The target was a predicted acetyltransferase from Bacillota.

Target sequence: MELRKINLQDVEAQWEYTTNLPEDENGLTNSYHGVSFDEYKEKVLPKQISHENPVDMPDWFVPETYYYLWDEDKLIGEFRIRHHLTDALREGAGHIGYSISKEYRGKGYGTEGLRLTLLKAKEIVPEDEIYLRVNKNNIASQKVMLNNGAYKVGEDDEHLFMRILKR

Starting nanobody binder, numbered sequentially rather than by an antibody scheme: EVQLLESGGGEVQPGGSLRLSCAASGFTLSSYTMHWYRQAPGKQREWVSTIFRGGTIYYAESVKGRFTISRDNAKNTLYLQMSSLRAEDTAVYYCARSNDFPYDIDVWGQGTLVTVKP

Computed backbone of the complex, before any changes:
Amino acid sequence: MELRKINLQDVEAQWEYTTNLPEDENGLTNSYHGVSFDEYKEKVLPKQISHENPVDMPDWFVPETYYYLWDEDKLIGEFRIRHHLTDALREGAGHIGYSISKEYRGKGYGTEGLRLTLLKAKEIVPEDEIYLRVNKNNIASQKVMLNNGAYKVGEDDEHLFMRILKR
Amino acid sequence: EVQLLESGGGEVQPGGSLRLSCAASGFTLSSYTMHWYRQAPGKQREWVSTIFRGGTIYYAESVKGRFTISRDNAKNTLYLQMSSLRAEDTAVYYCARSNDFPYDIDVWGQGTLVTVKP
């Protein structure tokens, strides 16, 4: 298994992941569910790549890098690293967010994907800890974080706030 | 079950004011980052304002000083108070929720039309 940065070579696989990201997550659709291949290739993919080195974005926009978890020729999931924290991210979504294709959930891919992502995040982010957030009802994702050494630091009505020591 | 429903749009004269409302159901509004977007005829949807779950607020430069985002957690409702309206503010206004990625919208409202007469 490997993390591969979002790129212009794996367009079809990245599109298939993005357009098919499950809409049955609490009945909500993702922003790109059902996106056409042409719209993905011409608009969505370049935009996502550009988030690493943003231009003309609001002051609160934090650069972020998209990674895809691959198992041989299968694209398993998406992991994002925000390069640093603002007050909003510190109190909210934190450094890392991820998703796993529904068919690959519950098979250990999340735990390994987060492990690989943490190796990259520790080289990228200046903070001493990695900040994470997860829904209280998302038990699988909570276990993924705990298996990577996360500990709880707080919560709100719907979320747990977790941290992983960088060192 | 998760829904956002905008209201309060209409026609106004230049310099007028409107207050848009966005009723949220199926989730706790204060646990999420909430946004207003707008889409003028023939243009792409553009960001207007954001209120983060912690209360930090940002505005697009074109509306700063004229629009105010707020929320009423007891009513689970997001607001956009618009004043000093201009013809270029004519658009369908959408409220939106983001999930773990504050830039990725996972719920859109249906929109409410604001028309500022030339």
């Amino acid at each position: 298994m490997e993390l591969r940065k979002i790129n212009l070579q794996d367009v079809e696989a990245q599109w298939e992941y993005t357009t098919n990201l499950p809409e049955d997550e609490n009945g909500l659709t993702n922003s790109y569910h059902g996106v056409s291949f042409d719209e993905y290739k011409e608009k969505v993919l370049p935009k996502q790549i550009s988030h690493e080195n943003p231009v003309d974005m609001p002051d609160w926009f934090v650069p972020e890098t998209y990674y895809y978890l691959w198992d041989e020729d299968k694209l398993i999931g998406e992991f994002r690293i925000r390069h640093h924290l603002t007050d909003a991210l510190r109190e909210g979504a934190g450094h890392i967010g991820y998703s796993i294709s529904k068919e690959y959930r519950g098979k250990g891919y999340g735990t390994e994907g987060l492990r690989l992502t943490l190796l990259k995040a520790k080289e990228i982010v200046p903070e001493d800890e990695i900040y994470l957030r997860v829904n209280k009802n998302n038990i699988a994702s909570q276990k993924v974080m705990l298996n990577n050494g996360a500990y709880k630091v707080g919560e709100d009505d719907e979320h747990l706030f977790m941290r992983i020591l960088k060192r | 079950e998760v829904q956002l429903l905008e209201s309060g749009g209409g026609e106004v004269q230049p310099g007028g004011s409107l207050r848009l409302s966005c009723a949220a159901s199926g989730f706790t509004l204060s646990s999420y980052t909430m946004h207003w977007y707008r889409q003028a005829p023939g243009k792409q949807r553009e960001w207007v304002s954001t209120i983060f779950r912690g209360g930090t607020i940002y505005y697009a430069e074109s509306v700063k000083g004229r629009f105010t985002i707020s929320r009423d957690n007891a009513k689970n409702t997001l607001y956009l108070q618009m004043s000093s309206l201009r013809a270029e503010d004519t658009a369908v206004y959408y409220c939106a929720r983001s999930n773990d990625f504050p830039y990725d919208i996972d719920v859109w409202g249906q929109g409410t039309l604001v028309t500022v007469k030339p």

All structures and effects of substitutions were inferred from computational predictions, not measured.

## Mutant 1

Binder aspartate 104, which formed a salt bridge from CDR3 to target Arg80, was changed to leucine. In silico, affinity declined relative to the starting design, which remained the template. The mutant could not be placed reliably, but leucine cannot pair with a positive charge, a likely reason for the loss.

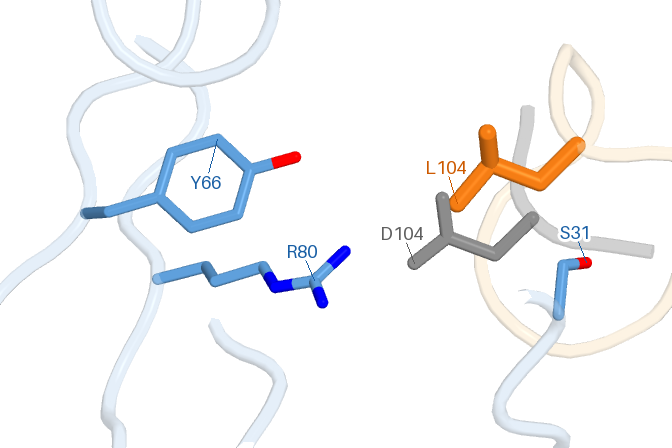
Aspartate 104 to leucine near target Ser31, Tyr66 and Arg80, with the old side chain gray, the new one orange and target residues blue. Throughout, dashed lines are the polar contacts of just the one model drawn; only those that persist from model to model count as bonds in the text.

## Mutant 2

Two binder substitutions were combined: tyrosine 58 to asparagine and aspartate 100 to glutamate. Tyr58 in CDR2 lay against target Trp60, while Asp100 in CDR3 made a salt bridge with target Arg133 and a backbone hydrogen bond to Arg82. As a result of the pair, predicted affinity was lost, and the template stood. No dependable complex emerged. Either the missing ring or the longer acid could have been responsible.

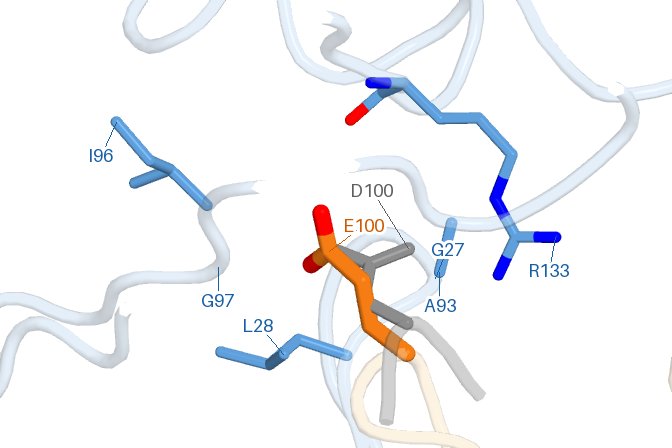
Aspartate 100 to glutamate near target Leu28, Ala93 and Arg133.

## Mutant 3

Binder phenylalanine 101, a CDR3 residue resting on target Arg80, Arg82 and Gly97, was changed to tryptophan. The binder bearing it was predicted to engage the target about as tightly as the template, which was retained. The larger ring seemed tolerated, although its placement was uncertain.

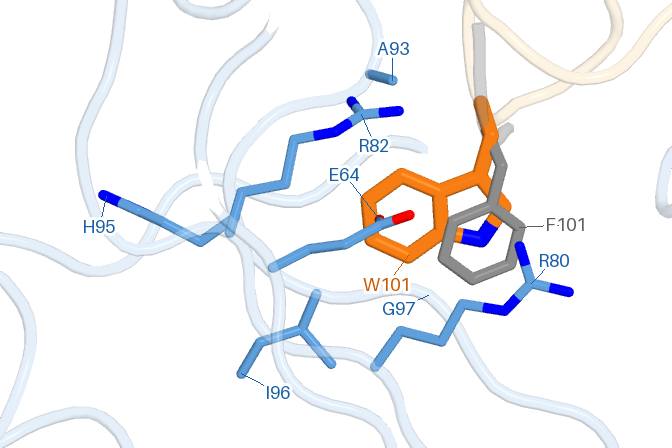
Phenylalanine 101 to tryptophan near target Arg80, Arg82 and Gly97.

## Mutant 4

Binder arginine 53, in CDR2, was changed to glycine. The arginine formed a salt bridge with target Asp156, touched Phe161 and hydrogen-bonded to the Glu91 backbone, but also lay near target Arg133. The modeled complex suggested tighter binding, and this mutant became the template.

Gly53 made no persistent contact, but in CDR1, binder Thr28 gained packing against target Asp157 and Glu158, and binder Ser31 a hydrogen bond to target Asp156. Relief of repulsion between the arginines, together with these contacts, may have outweighed the lost salt bridge.

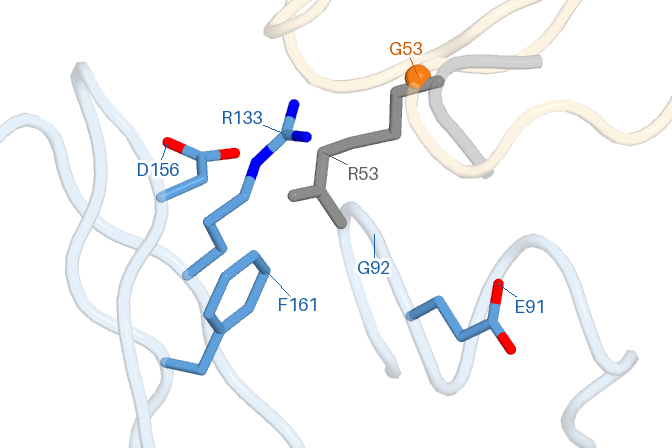
Arginine 53 to glycine near target Glu91, Arg133, Asp156 and Phe161.

## Mutant 5

Binder phenylalanine 52, which packed from CDR2 against target Trp60 and Ala88, was changed to tryptophan. The predicted outlook for binding was negative, and the template was kept. The model settled on no clear arrangement; the bulkier ring may not have fitted this hydrophobic patch.

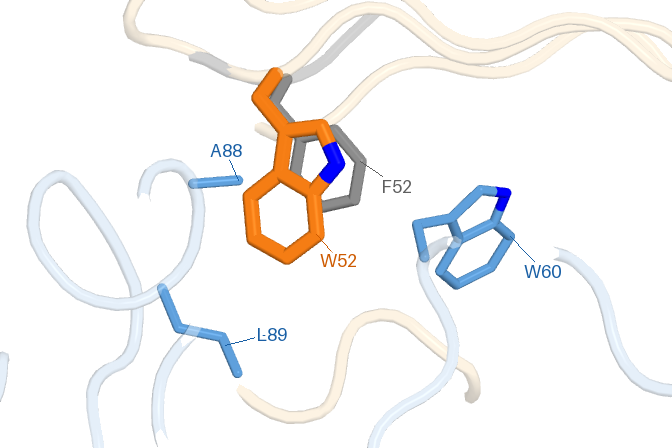
Phenylalanine 52 to tryptophan near target Trp60, Ala88 and Leu89.

## Mutant 6

Phenylalanine 101 to tryptophan was tried again, now in the Gly53 binder, where Phe101 still met target Arg80, Arg82 and Gly97. Computed affinity was on par with the template, which stayed. Trp101 kept those partners and added target Glu64, while binder Tyr103 lost its packing on target Trp60. Gain and loss perhaps canceled.

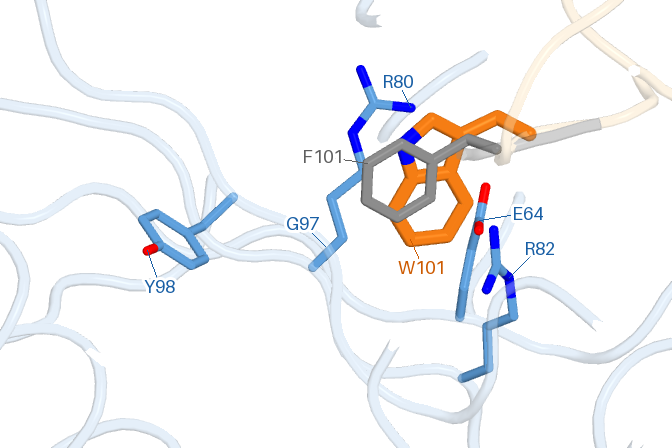
Phenylalanine 101 to tryptophan near target Glu64, Arg80 and Arg82.

## Mutant 7

Binder phenylalanine 52, still against target Trp60 and Ala88, was changed to arginine. As a result, much predicted affinity was lost, and the substitution was dropped. No trustworthy pose was found. A charged side chain probably suited this nonpolar contact even less than an oversized ring had.

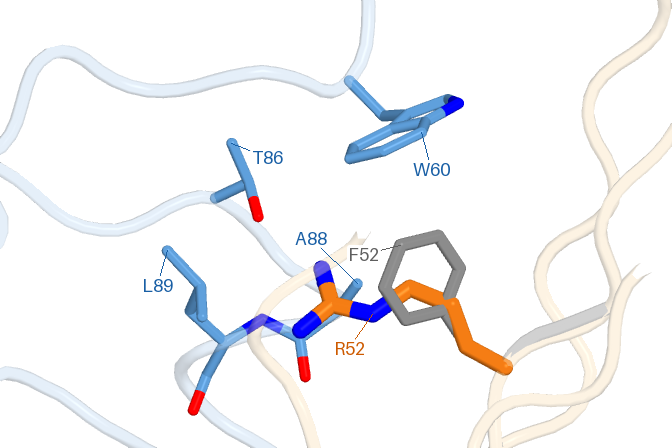
Phenylalanine 52 to arginine, laid onto the template's pose, near target Trp60 and Ala88.

## Mutant 8

Binder tyrosine 103, in CDR3, was changed to valine. In the template it hydrogen-bonded to target Lys47 and packed against that residue, His51, Met57, Trp60 and Phe61. The valine-bearing binder was predicted to hold the target more tightly and became the template.

Val103 retained only target Trp60 and Phe61, but binder Phe101 reached target Glu64, and binder Asp106 formed a backbone-to-backbone hydrogen bond with target Thr29. A compact hydrophobic residue may have let the rest of the loop settle closer.

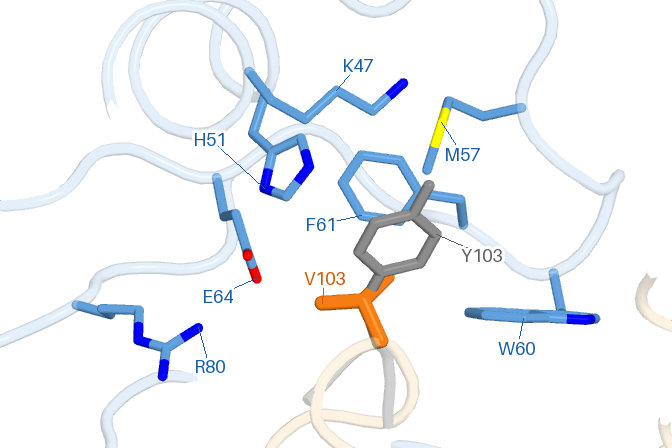
Tyrosine 103 to valine near target Lys47, His51, Trp60 and Phe61.

## Mutant 9

Binder serine 31 was changed to aspartate, and asparagine 99 to serine. Ser31 hydrogen-bonded to target Asp156 and touched Glu158; Asn99, in CDR3, had no stable partner. Modeling suggested much looser binding, so the template was unchanged.

Asp31 bonded to the target Glu158 backbone but sat beside the negative charges of Asp156, Asp157 and Glu158. Ser99 remained unengaged, and the bond from binder Asp106 to target Thr29 disappeared. Repulsion was a plausible cause, although neither substitution was tested alone.

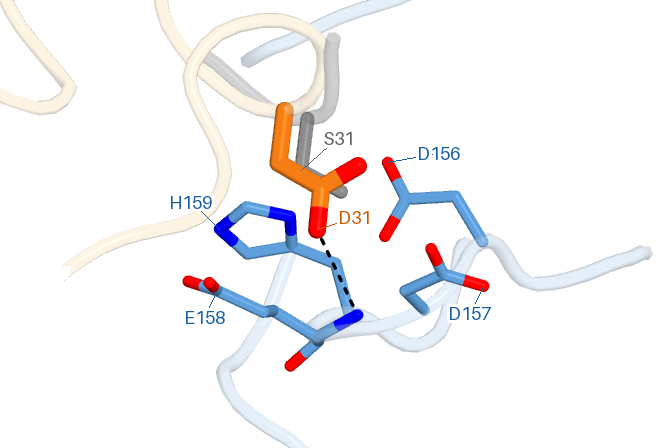
Serine 31 to aspartate near target Asp156, Asp157 and Glu158.

## Mutant 10

Binder phenylalanine 101 was changed to tryptophan, and proline 102 to serine. Phe101 contacted target Glu64, Arg80, Arg82 and Gly97, and Pro102 lay on target Trp60. The computed binding outlook was positive, and both substitutions entered the template.

The binder shifted. Trp101 now packed among target Trp60, Phe61, Val62, Glu64, Arg82 and Leu89, while Ser102 only grazed Trp60. Binder Trp47, Thr50 and Thr56 gained contacts with target Asp59, Trp60 and Ala88, respectively, and binder Thr28 lost its hydrogen bonds to target Glu158. Tryptophan alone had been neutral in earlier templates, so removing the rigid proline may have helped it reach a more hydrophobic site, but the contributions were not separated.

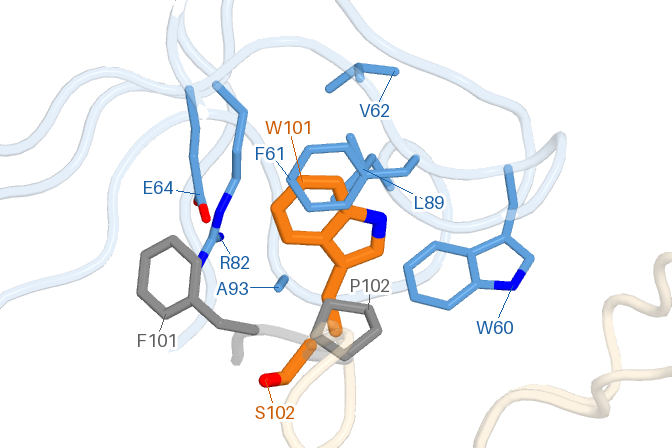
Phenylalanine 101 to tryptophan and proline 102 to serine near target Trp60, Phe61, Arg82 and Leu89.

## Mutant 11

Binder aspartate 100, salt-bridged to target Arg133, was changed to glutamine. In silico, affinity fell below that of the template, which was kept. Gln100 scarcely met Arg133, and the lost charge pairing probably outweighed a new contact between binder Trp101 and target Gly92.

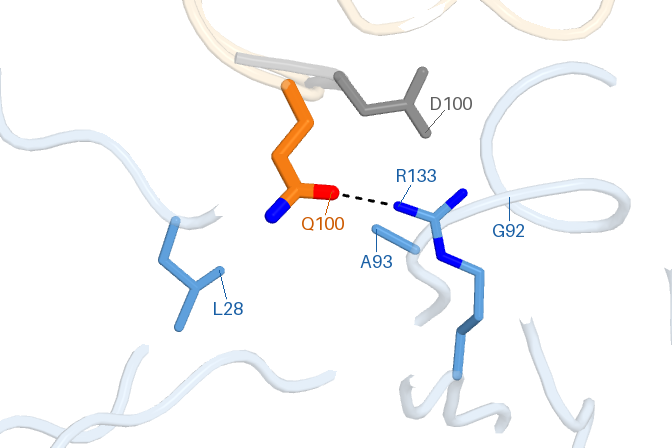
Aspartate 100 to glutamine near target Gly92 and Arg133.

## Mutant 12

Binder asparagine 99 was changed to leucine, and valine 103 back to tyrosine. Asn99 brushed target Thr29, and Val103 rested on target Met57, Pro58, Trp60 and Phe61. Together the substitutions cost predicted affinity, and neither was kept.

Leu99 packed along target Thr29, Asn30 and Ser31, and Tyr103 against target Trp60, Phe61 and Glu64, but binder Asp100 lost packing on target Arg133. The result agreed with the earlier preference for valine, though leucine may also have contributed.

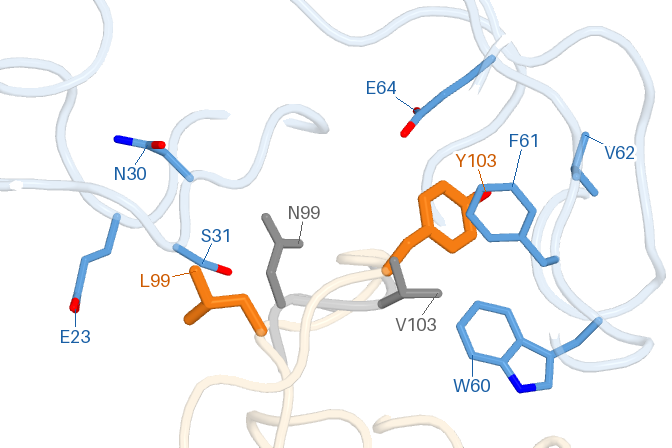
Asparagine 99 to leucine and valine 103 to tyrosine near target Asn30, Ser31, Trp60 and Phe61.

## Mutant 13

Binder arginine 97, at the base of CDR3 and without lasting target contact, was changed to glutamine. The resulting binder was expected to engage the target more tightly and became the template.

Gln97 made no lasting contact either. However, binder Asn99 gained packing on target Leu28 and a hydrogen bond to the Thr29 backbone, and binder Asp106 also packed against Thr29. The benefit was presumably indirect, through the shape of the loop.

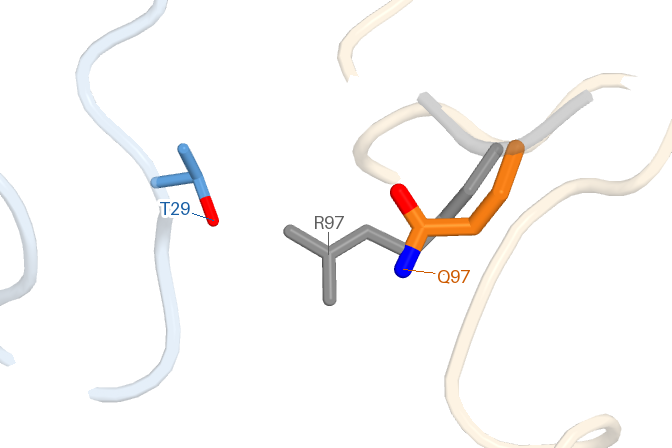
Arginine 97 to glutamine, shown with target Thr29.

## Mutant 14

Binder glycine 54, in CDR2 and in marginal contact with target Glu91, was changed to aspartate. The model suggested greatly weakened binding, and the template stood. With no reliable structure, repulsion from Glu91 and the loss of glycine's backbone freedom both remained possible explanations.

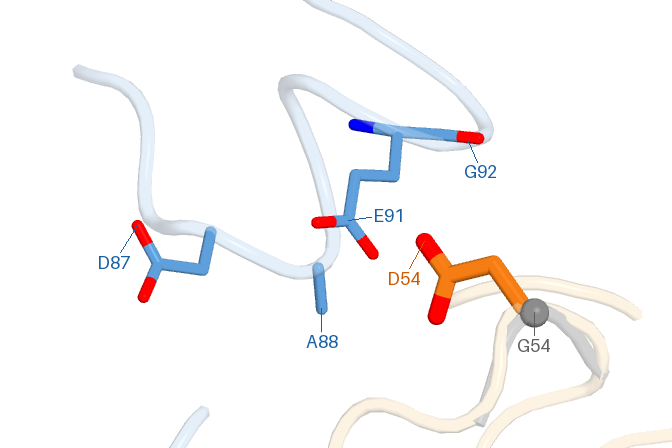
Glycine 54 to aspartate, laid onto the template's pose, near target Asp87 and Glu91.

## Mutant 15

Binder tyrosine 58, lying against target Trp60 and Ala88, was changed to phenylalanine. The predicted effect on binding was unfavorable, and tyrosine was retained.

Phe58 kept both contacts, but binder Thr56 lost a hydrogen bond to target Glu91, and binder Trp101 exchanged target Phe61 and Val62 for Ala88 and Ala93. The hydroxyl may have helped position the binder, although the local contacts did not show how.

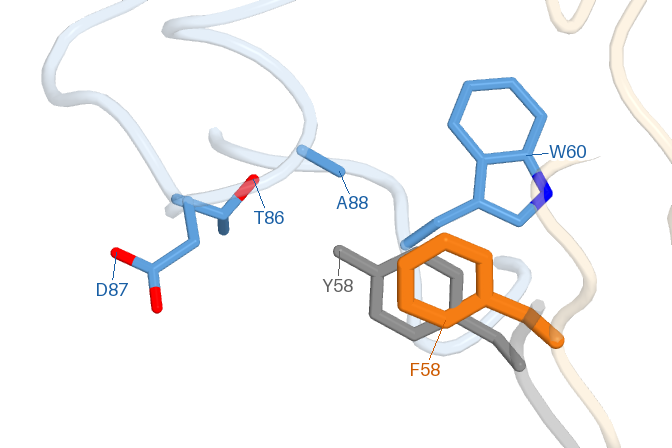
Tyrosine 58 to phenylalanine near target Trp60 and Ala88.

## The resulting design

The best design was mutant 13, predicted to bind far better than the starting nanobody, with a confidently modeled interface. It carried arginine 53 to glycine, arginine 97 to glutamine, phenylalanine 101 to tryptophan, proline 102 to serine and tyrosine 103 to valine.

Final sequence: EVQLLESGGGEVQPGGSLRLSCAASGFTLSSYTMHWYRQAPGKQREWVSTIFGGGTIYYAESVKGRFTISRDNAKNTLYLQMSSLRAEDTAVYYCAQSNDWSVDIDVWGQGTLVTVKP

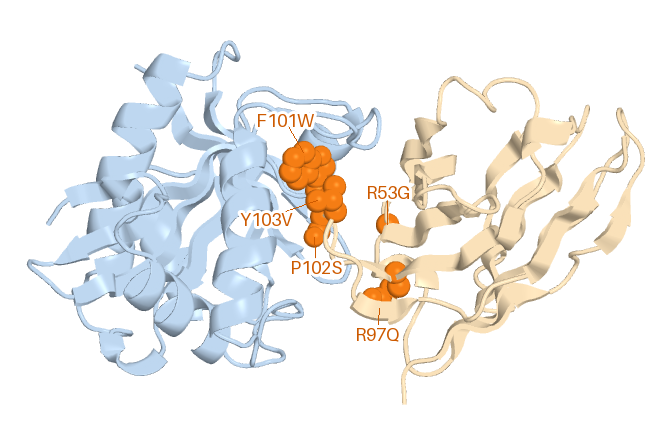
The final complex, with the target pale blue, the binder pale orange and side chains that differ from the start as orange spheres.

The predictions favored a binder that surrounded target Trp60 and its neighbors with Trp47, Thr50, Phe52, Tyr58, Trp101 and Val103. Side-chain fit mattered: phenylalanine was preferred at 52, tyrosine at 58, compact valine at 103, and tryptophan at 101 when paired with serine at 102. Around this core they favored aspartates at binder positions 100 and 104, finally paired with target Arg133 and Lys47, along with glycine at 53 and glutamine at 97 in place of arginines. They disfavored extra bulk or positive charge at 52, neutral replacements for either aspartate, and new acids facing acidic target residues, at binder position 54 and probably 31.